Target, plantacyanin from Poaceae: MAGGISRVWPVGDSAGWTFGVFRWPNYKPFEAGDVLLFHYKPGMHNVVQVGLQQYEMCELSGKATVWSSGDDHVILNRGMSYFISCMPGDCQRGMKIAVTAR

Starting binder, a 121-residue nanobody: QVQLQESGGGLVQAGGSLRLSCAASGRSFRPFASGWFRQAPGKEREFVAAINLNGGNTNYADSVKGRFTISRDNAKNTVYLQMNSLKPEDTAVYYCAAVVIDSSGNVYLYWGQGTQVTVSS

Predicted starting complex, target first:
């Protein structure tokens, strides 16, 4: 396996997990086992792993993994993963990402 | 299940003030986060303000910053929107929203029925 070490990806780079980050994942070579780092002020936002429909529609109904520490480390599985903030308004204002990991 | 009941809407002159309330009832649990949205005729519902569980973090749409204040009273399970310096552009149905995480780890977004705010010029 090339590299052999999992990468840590700061979501949004220096801006962090914030509004309008939905383009941040574009053209990044994510791999399974890599770590997304979601950095934000605790209580201001959160991280919810959702399905495609919840991601597209900014919906919440059902079982979901929620992180809220402000410094969340999320390990990527192979394939598509979708993350939003469920604070009212966050997802609609572009606080969501879709990530494909090889 | 949670029910959200808005109140405090009405007709007001431009430059005036209104205070909206959103009372939550139902199962014994606290919303993880709450907010206000609004929808004018022929427009999509838009974000207005949000507040977290303990009230320490708030966020506002740019169009209302400095004029609107969201707050909460956890003892009454009620969220408020104080609307000052109202403009005709603020005319809309205002909806309360709450995000709830139940004991099984399910996450739900609940909406109230809406309350009309009309700002006359």
């Amino acid at each position: 396996m090339a590299g052999g070490i999992s990468r840590v990806w700061p979501v949004g780079d220096s801006a962090g997990w914030t509004f309008g980050v939905f383009r941040w994942p574009n053209y990044k070579p994510f791999e399974a086992g890599d770590v997304l780092l979601f950095h934000y002020k605790p209580g201001m936002h959160n991280v919810v792993q959702v399905g495609l429909q919840q991601y597209e529609m900014c919906e919440l109904s059902g079982k979901a993994t929620v992180w809220s520490s402000g410094d969340d480390h999320v390990i990527l599985n192979r394939g598509m993963s979708y993350f939003i903030s469920c604070m009212p308004g966050d997802c609609q204002r572009g606080m969501k990402i879709a990530v494909t990991a090889r | 299940q949670v029910q959200l009941q808005e109140s405090g809407g009405g007709l007001v002159q431009a430059g005036g003030s209104l205070r909206l309330s959103c009372a939550a009832s139902g199962r014994s649990f606290r919303p993880f986060a709450s907010g206000w949205f609004r929808q004018a005729p022929g427009k999509e519902r838009e974000f207005v303000a949000a507040i977290n569980l303990n009230g320490g973090n708030t966020n506002y749409a740019d169009s209302v910053k400095g004029r609107f204040t969201i707050s909460r009273d956890n003892a009454k399970n009620t969220v408020y929107l104080q609307m000052n310096s109202l403009k005709p552009e603020d005319t809309a149905v205002y909806y309360c929203a709450a995000v709830v995480i139940d004991s099984s780890g399910n996450v739900y977004l609940y909406w109230g029925q809406g309350t009309q705010v009309t700002v006359s010029s």

The site consisted mainly of target loops around G43, L60–K63 and C86–R93. Binder A33, F37, F47 and A50 gathered around target P88, CDR2 lay against target K41–M44, and CDR3 formed backbone hydrogen bonds along L60–K63. Residues are numbered sequentially along each chain, without an antibody numbering scheme. All structures and binding changes were computed, not measured in the laboratory. Each variant was built on, and compared with, the best design so far (the incumbent).

## Variant 1

The binder bearing S34P+V99D was predicted to fall far below the starting design, and no reliable pose emerged. Binder V99 had packed against target L60, C86 and P88, a nonpolar setting where aspartate would be costly to bury. Proline may also have distorted the backbone at binder position 34, which grazed P88.

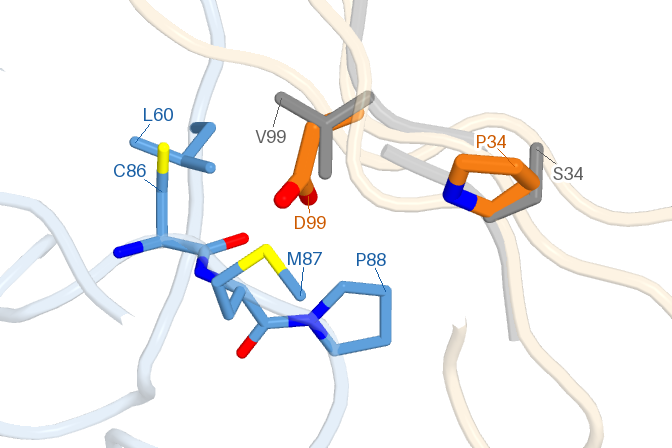
V99D and S34P overlaid on the earlier pose near target L60, C86, M87 and P88, with old side chains gray, new ones orange and target residues blue. Dashes in these pictures mark polar contacts in a single prediction; the discussion ignores those that don't recur across predictions.

## Variant 2

Following A50G+G105Q, the binder was expected to bind much less tightly, and its placement was uncertain. Glycine removed the methyl group with which binder A50 had touched target P88. Glutamine added bulk to CDR3 where G105 had skimmed target G62–A64. Either could have been responsible.

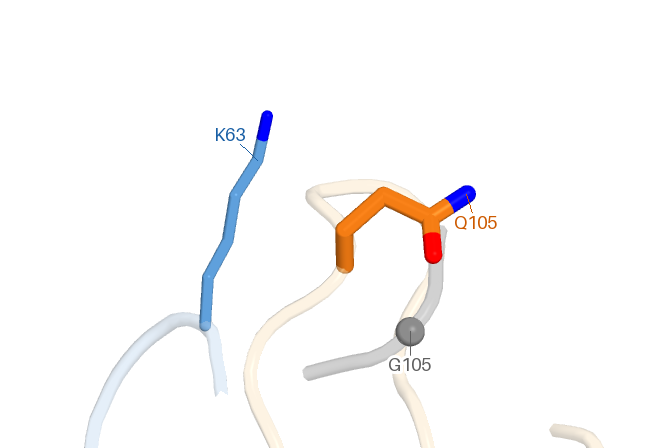
G105Q beside target K63.

## Variant 3

Checked in silico, N106S+L109Q looked like an improvement and became the incumbent. Binder S106 still packed on target G62 but lacked the asparagine's hydrogen bond to the K63 backbone. Binder Q109 stayed against target L60 without the former backbone hydrogen bond. These losses did not explain the gain.

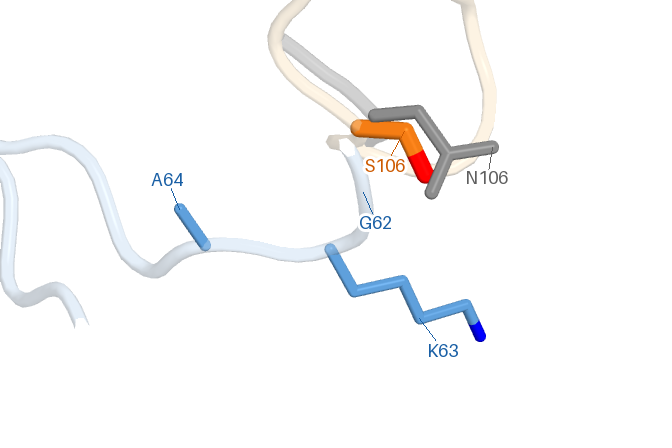
N106S with target G62, K63 and A64.

## Variant 4

Predicted affinity for A33F+S34V+V107Q dropped sharply, with no dependable pose. Binder A33 had sat against target M87 and P88, possibly leaving no room for a ring, while S34V added branching next door. Glutamine put a polar amide where binder V107 had met nonpolar target L60 and A64.

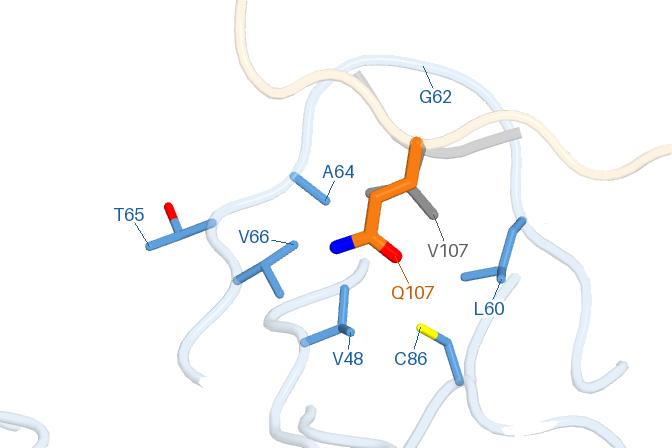
V107Q overlaid on the earlier pose among target V48, L60, A64, V66 and C86.

## Variant 5

The modelled effect of N52T+N57G+S106N was a weaker interaction. In CDR2, T52 packed on target M87 but lost the hydrogen bond to the G43 backbone, and G57 gave up the bond to target K41 and most packing on G43 and M44. Binder N106 regained its bond to the target K63 backbone. That apparently did not offset the CDR2 losses and the withdrawal of binder V99 and Q109 from target L60.

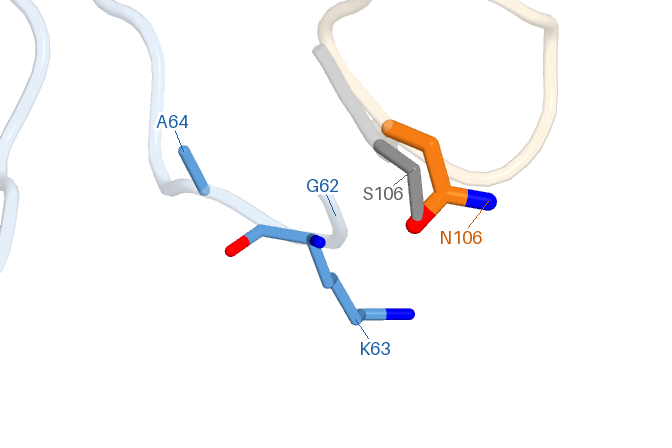
S106N with target G62, K63 and A64.

## Variant 6

The binder bearing A33L+N59R+V107W greatly underperformed the incumbent in prediction and could not be placed with confidence. Binder N59 had hydrogen-bonded to target R93, so arginine risked charge repulsion. Leucine and tryptophan may have crowded the contacts with target M87/P88 and L60/A64, respectively.

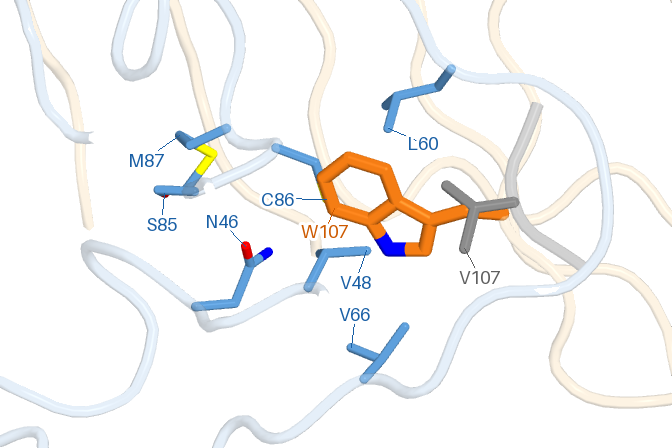
V107W overlaid on the earlier pose near target N46, V48, L60, V66 and C86.

## Variant 7

After A50I+V99F, far weaker binding was expected, and no pose was well supported. Both original binder residues had packed on target P88, with V99 also reaching L60 and C86. The replacements remained hydrophobic, which suggested that size or shape was the difficulty.

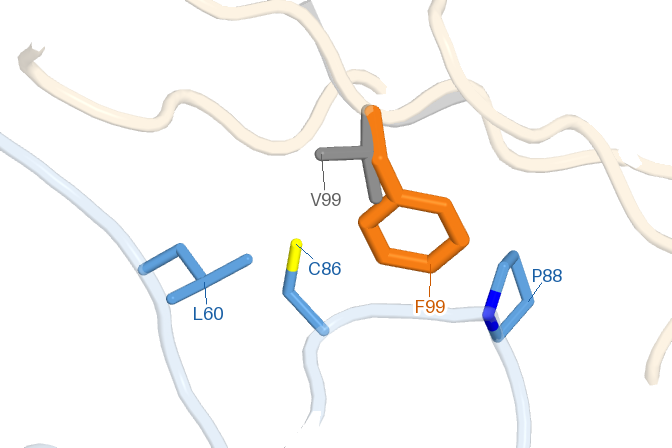
V99F overlaid on the earlier pose beside target L60, C86 and P88.

## Variant 8

In silico, N59G+G105L+V107Y looked like a major setback and gave no reliable pose. Glycine removed the side chain that had linked binder position 59 to target R93. In CDR3, leucine added bulk near target K63 and A64, and tyrosine may have been too large for the space beside L60.

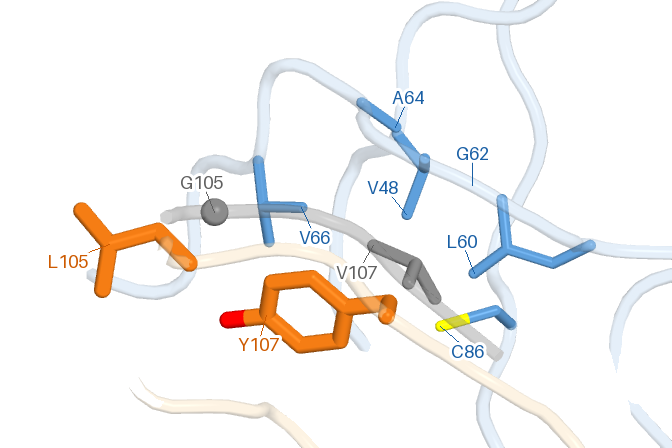
V107Y and G105L near target V48, L60, G62, A64, V66 and C86.

## Variant 9

Predicted affinity for S28G+F29S+N57L stayed about the same, and the incumbent was kept. Binder positions 28 and 29 had no persistent target contact before or after. Binder L57 replaced the hydrogen bond to target K41 with packing and still covered G43 and M44, so that bond appeared dispensable. Binder N52 also lost its bond to target G43, without evident net cost.

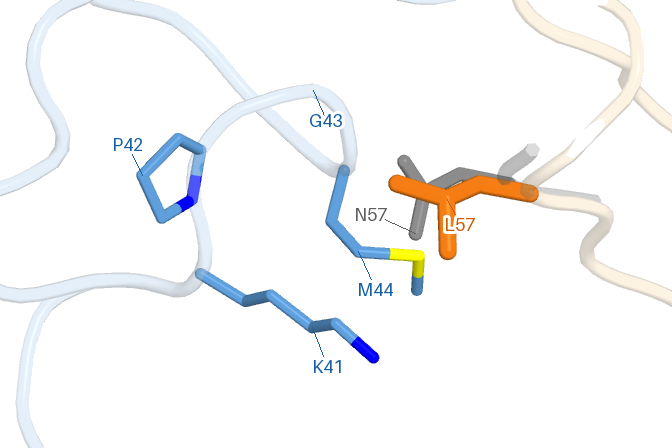
N57L with target K41, P42, G43 and M44.

## Variant 10

G35I+V107M+Y108N was computed to weaken the interaction severely, leaving the pose unresolved. Binder G35 had lain at the edge of target P88, where isoleucine might not fit. Methionine offered a longer, more flexible chain toward target L60 and A64, whereas binder Y108 had only brushed L60–G62. The individual effects could not be separated.

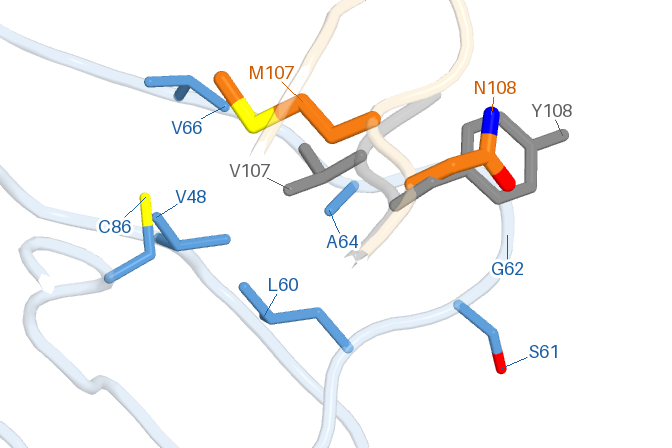
V107M and Y108N overlaid on the earlier pose near target V48, L60, S61, G62 and A64.

## Variant 11

The binder bearing G55T+N59Q+V107L was predicted to outperform the incumbent and replaced it. Binder L107 kept the valine's contacts with target L60 and A64, reached V48 and V66, and formed backbone bonds with S61 and G62. Binder Q59 retained the hydrogen bond to target R93 while adding packing and a bond to the backbone of M44. Binder T55 only grazed target G43. The slightly longer side chains at 59 and 107 plausibly filled unused space, although binder V99, I101 and Q109 each lost some packing.

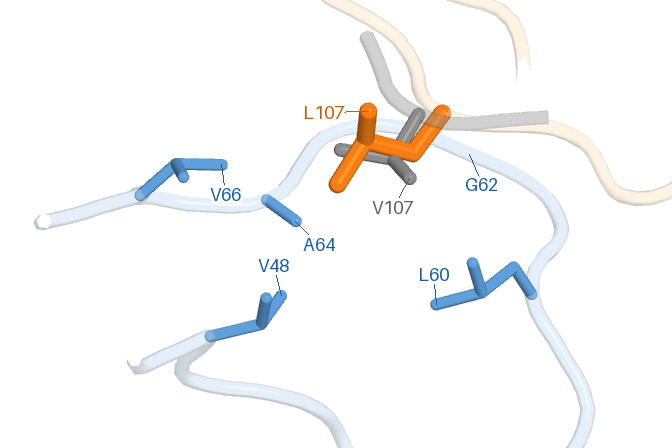
V107L among target V48, L60, G62, A64 and V66.

## Variant 12

Following Q59D+G105V+Y108K, tighter binding was expected, and this variant became the incumbent. Binder D59 lost the hydrogen bond to target M44 but kept the packing and formed a salt bridge with R93, which may have outweighed repulsion from nearby target D90. Binder V105 gained a backbone bond with target A64, perhaps through a change in loop shape. Binder K108 gave up most of the tyrosine's contact with target S61 and G62. Elsewhere, binder L107 reached target C86 and V99 left P88.

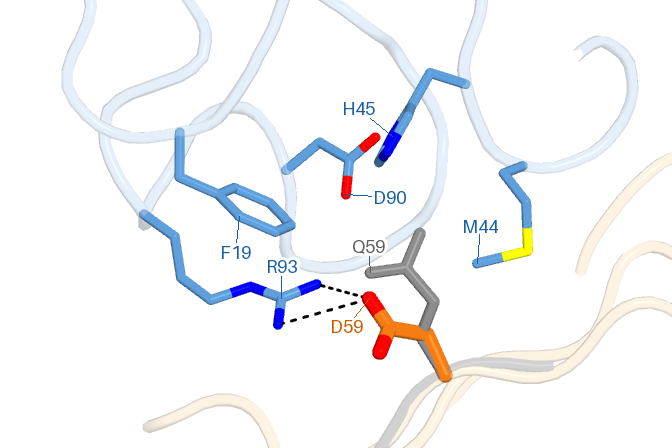
Q59D with target F19, M44, H45, D90 and R93.

## Variant 13

Checked in silico, S34L+A50I+Q109Y looked far poorer and lacked a trustworthy pose. The first two mutations enlarged binder residues bordering target P88, again suggesting crowding. Tyrosine may also have disturbed binder position 109, which had packed on target L60 and made a backbone hydrogen bond to S61.

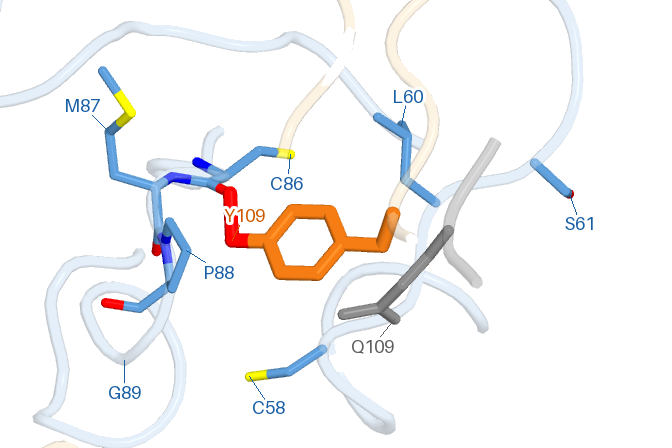
Q109Y near target C58, L60, S61, C86 and P88.

## Variant 14

Predicted affinity for F32L+G35A+N57G fell steeply, and the pose became uncertain. Leucine removed the binder ring that had covered target C86 and M87, and glycine removed the side chain lying on target G43 and M44. Alanine added a methyl group near P88. Lost packing and crowding were both plausible causes.

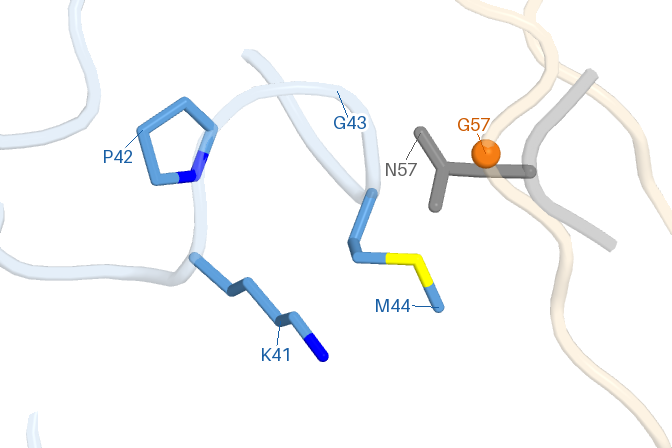
N57G with target K41, P42, G43 and M44.

## Variant 15

The modelled effect of G35W+N57L+S104H was a much weaker interaction, without a credible pose. N57L, facing target G43 and M44, had been tolerated in variant 9, albeit in another background. Binder S104 had scarcely touched target A64 and T65. Tryptophan in place of binder G35, beside target P88, was therefore the likeliest cause.

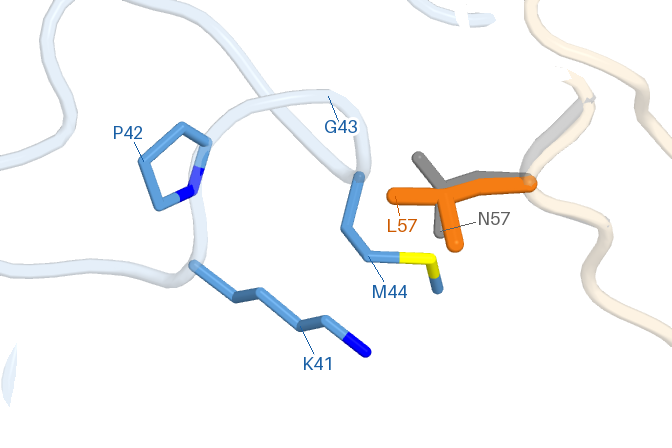
N57L overlaid on the earlier pose beside target K41–M44.

## Variant 16

The binder bearing T58V+S106V+L107H was predicted to trail the incumbent by a wide margin. Binder H107 packed on target V66 but lost the leucine's contacts with L60, A64 and C86 and its backbone bond to G62. The bonds from binder V105 to target A64 and from Q109 to S61 also disappeared. Binder V106 gained packing on target G62 and K63, while position 58 remained marginal. A polar ring in a nonpolar pocket may have unseated CDR3.

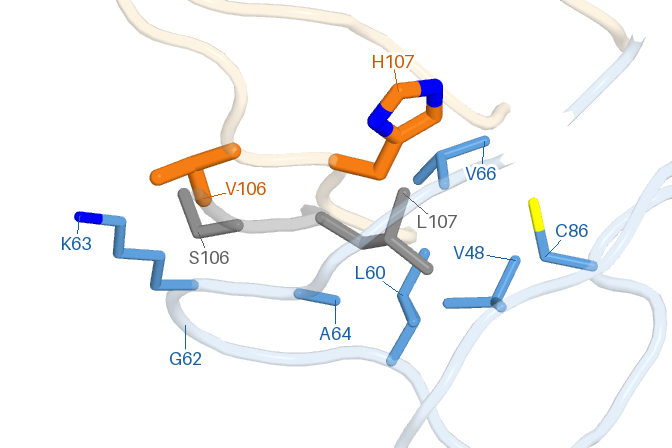
L107H and S106V near target V48, L60, G62, K63, A64, V66 and C86.

## Variant 17

After S34N+L107F, the binder was expected to bind far less tightly. Binder F107 retained the leucine's contacts and also reached target V48 and V50, while N34 still only skimmed P88. Binder V99 shifted from target L60 to P88, and Q109 switched its backbone bond from S61 to L60. The contacts did not account for so large a loss, although strain from either larger side chain was possible.

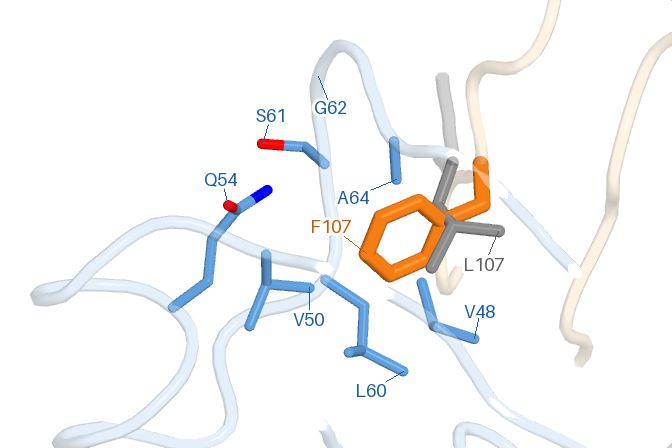
L107F among target V48, V50, L60, G62 and A64.

## Variant 18

In silico, A50F+T58V+S106K looked substantially worse and yielded no reliable pose. Phenylalanine probably crowded target P88, against which binder A50 had rested. Lysine at binder position 106 brought positive charge near target K63, and position 58 had been only peripheral to target M44.

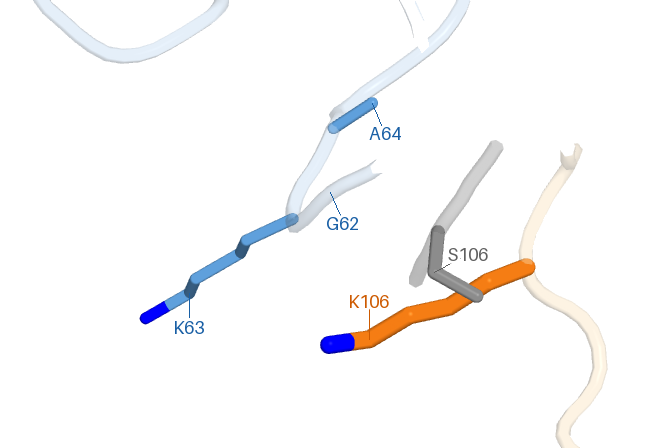
S106K overlaid on the earlier pose beside target G62, K63 and A64.

## Variant 19

Predicted affinity for N57Y+V105I+L107I was essentially unchanged, and the incumbent was retained. Binder Y57 extended its packing to target M87, and I105 preserved the backbone bond with A64. Binder I107 kept the leucine's contacts and added target V48 and V66, while D59 lost its packing on M44. The broader contact brought no evident net benefit.

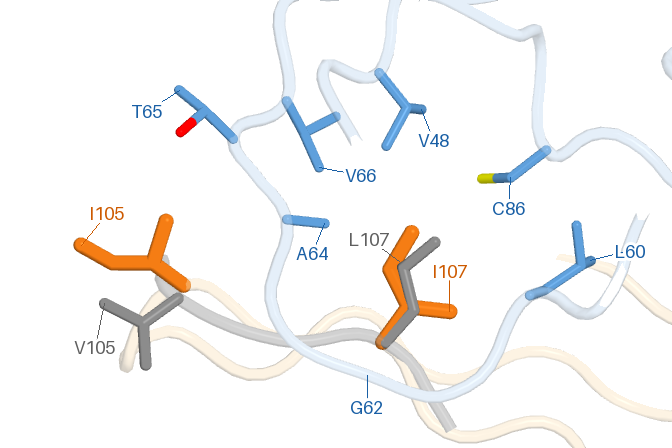
L107I and V105I near target V48, L60, G62, A64, T65, V66 and C86.

## Final design and target preferences

The best design was variant 12, which had a confidently modelled interface and was predicted to bind far better than the start. It carried G55T+N59D+G105V+N106S+V107L+Y108K+L109Q.

Final sequence: QVQLQESGGGLVQAGGSLRLSCAASGRSFRPFASGWFRQAPGKEREFVAAINLNTGNTDYADSVKGRFTISRDNAKNTVYLQMNSLKPEDTAVYYCAAVVIDSSVSLKQYWGQGTQVTVSS

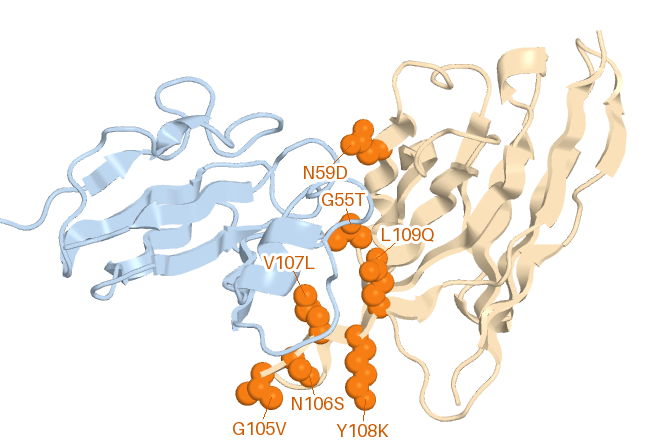
The final complex, with the target pale blue, the binder pale orange and side chains that differ from the start as orange spheres.

Because mutations were always combined, the preferences at individual positions remain inferences. Around target C86–G89, the predictions favored keeping binder F32, F37 and F47 together with the small A33, S34, G35 and A50. Every variant that altered one of those small residues fared much worse, as did those placing aspartate or phenylalanine at binder V99.

At binder position 107, the predictions favored a branched aliphatic residue, leucine or isoleucine, against target L60, A64 and C86. Aromatic, polar and methionine replacements appeared only in much poorer variants. CDR3 backbone bonds to target S61, G62 and A64 accompanied the best design, with valine or isoleucine at binder 105, serine at 106 and glutamine at 109.

In CDR2, the predictions favored aspartate or glutamine at binder 59, facing target R93, over arginine or glycine. Binder 57 accepted asparagine, leucine or tyrosine against target G43 and M44, whereas both glycine variants lost ground. Above all, the models argued against adding bulk around target P88.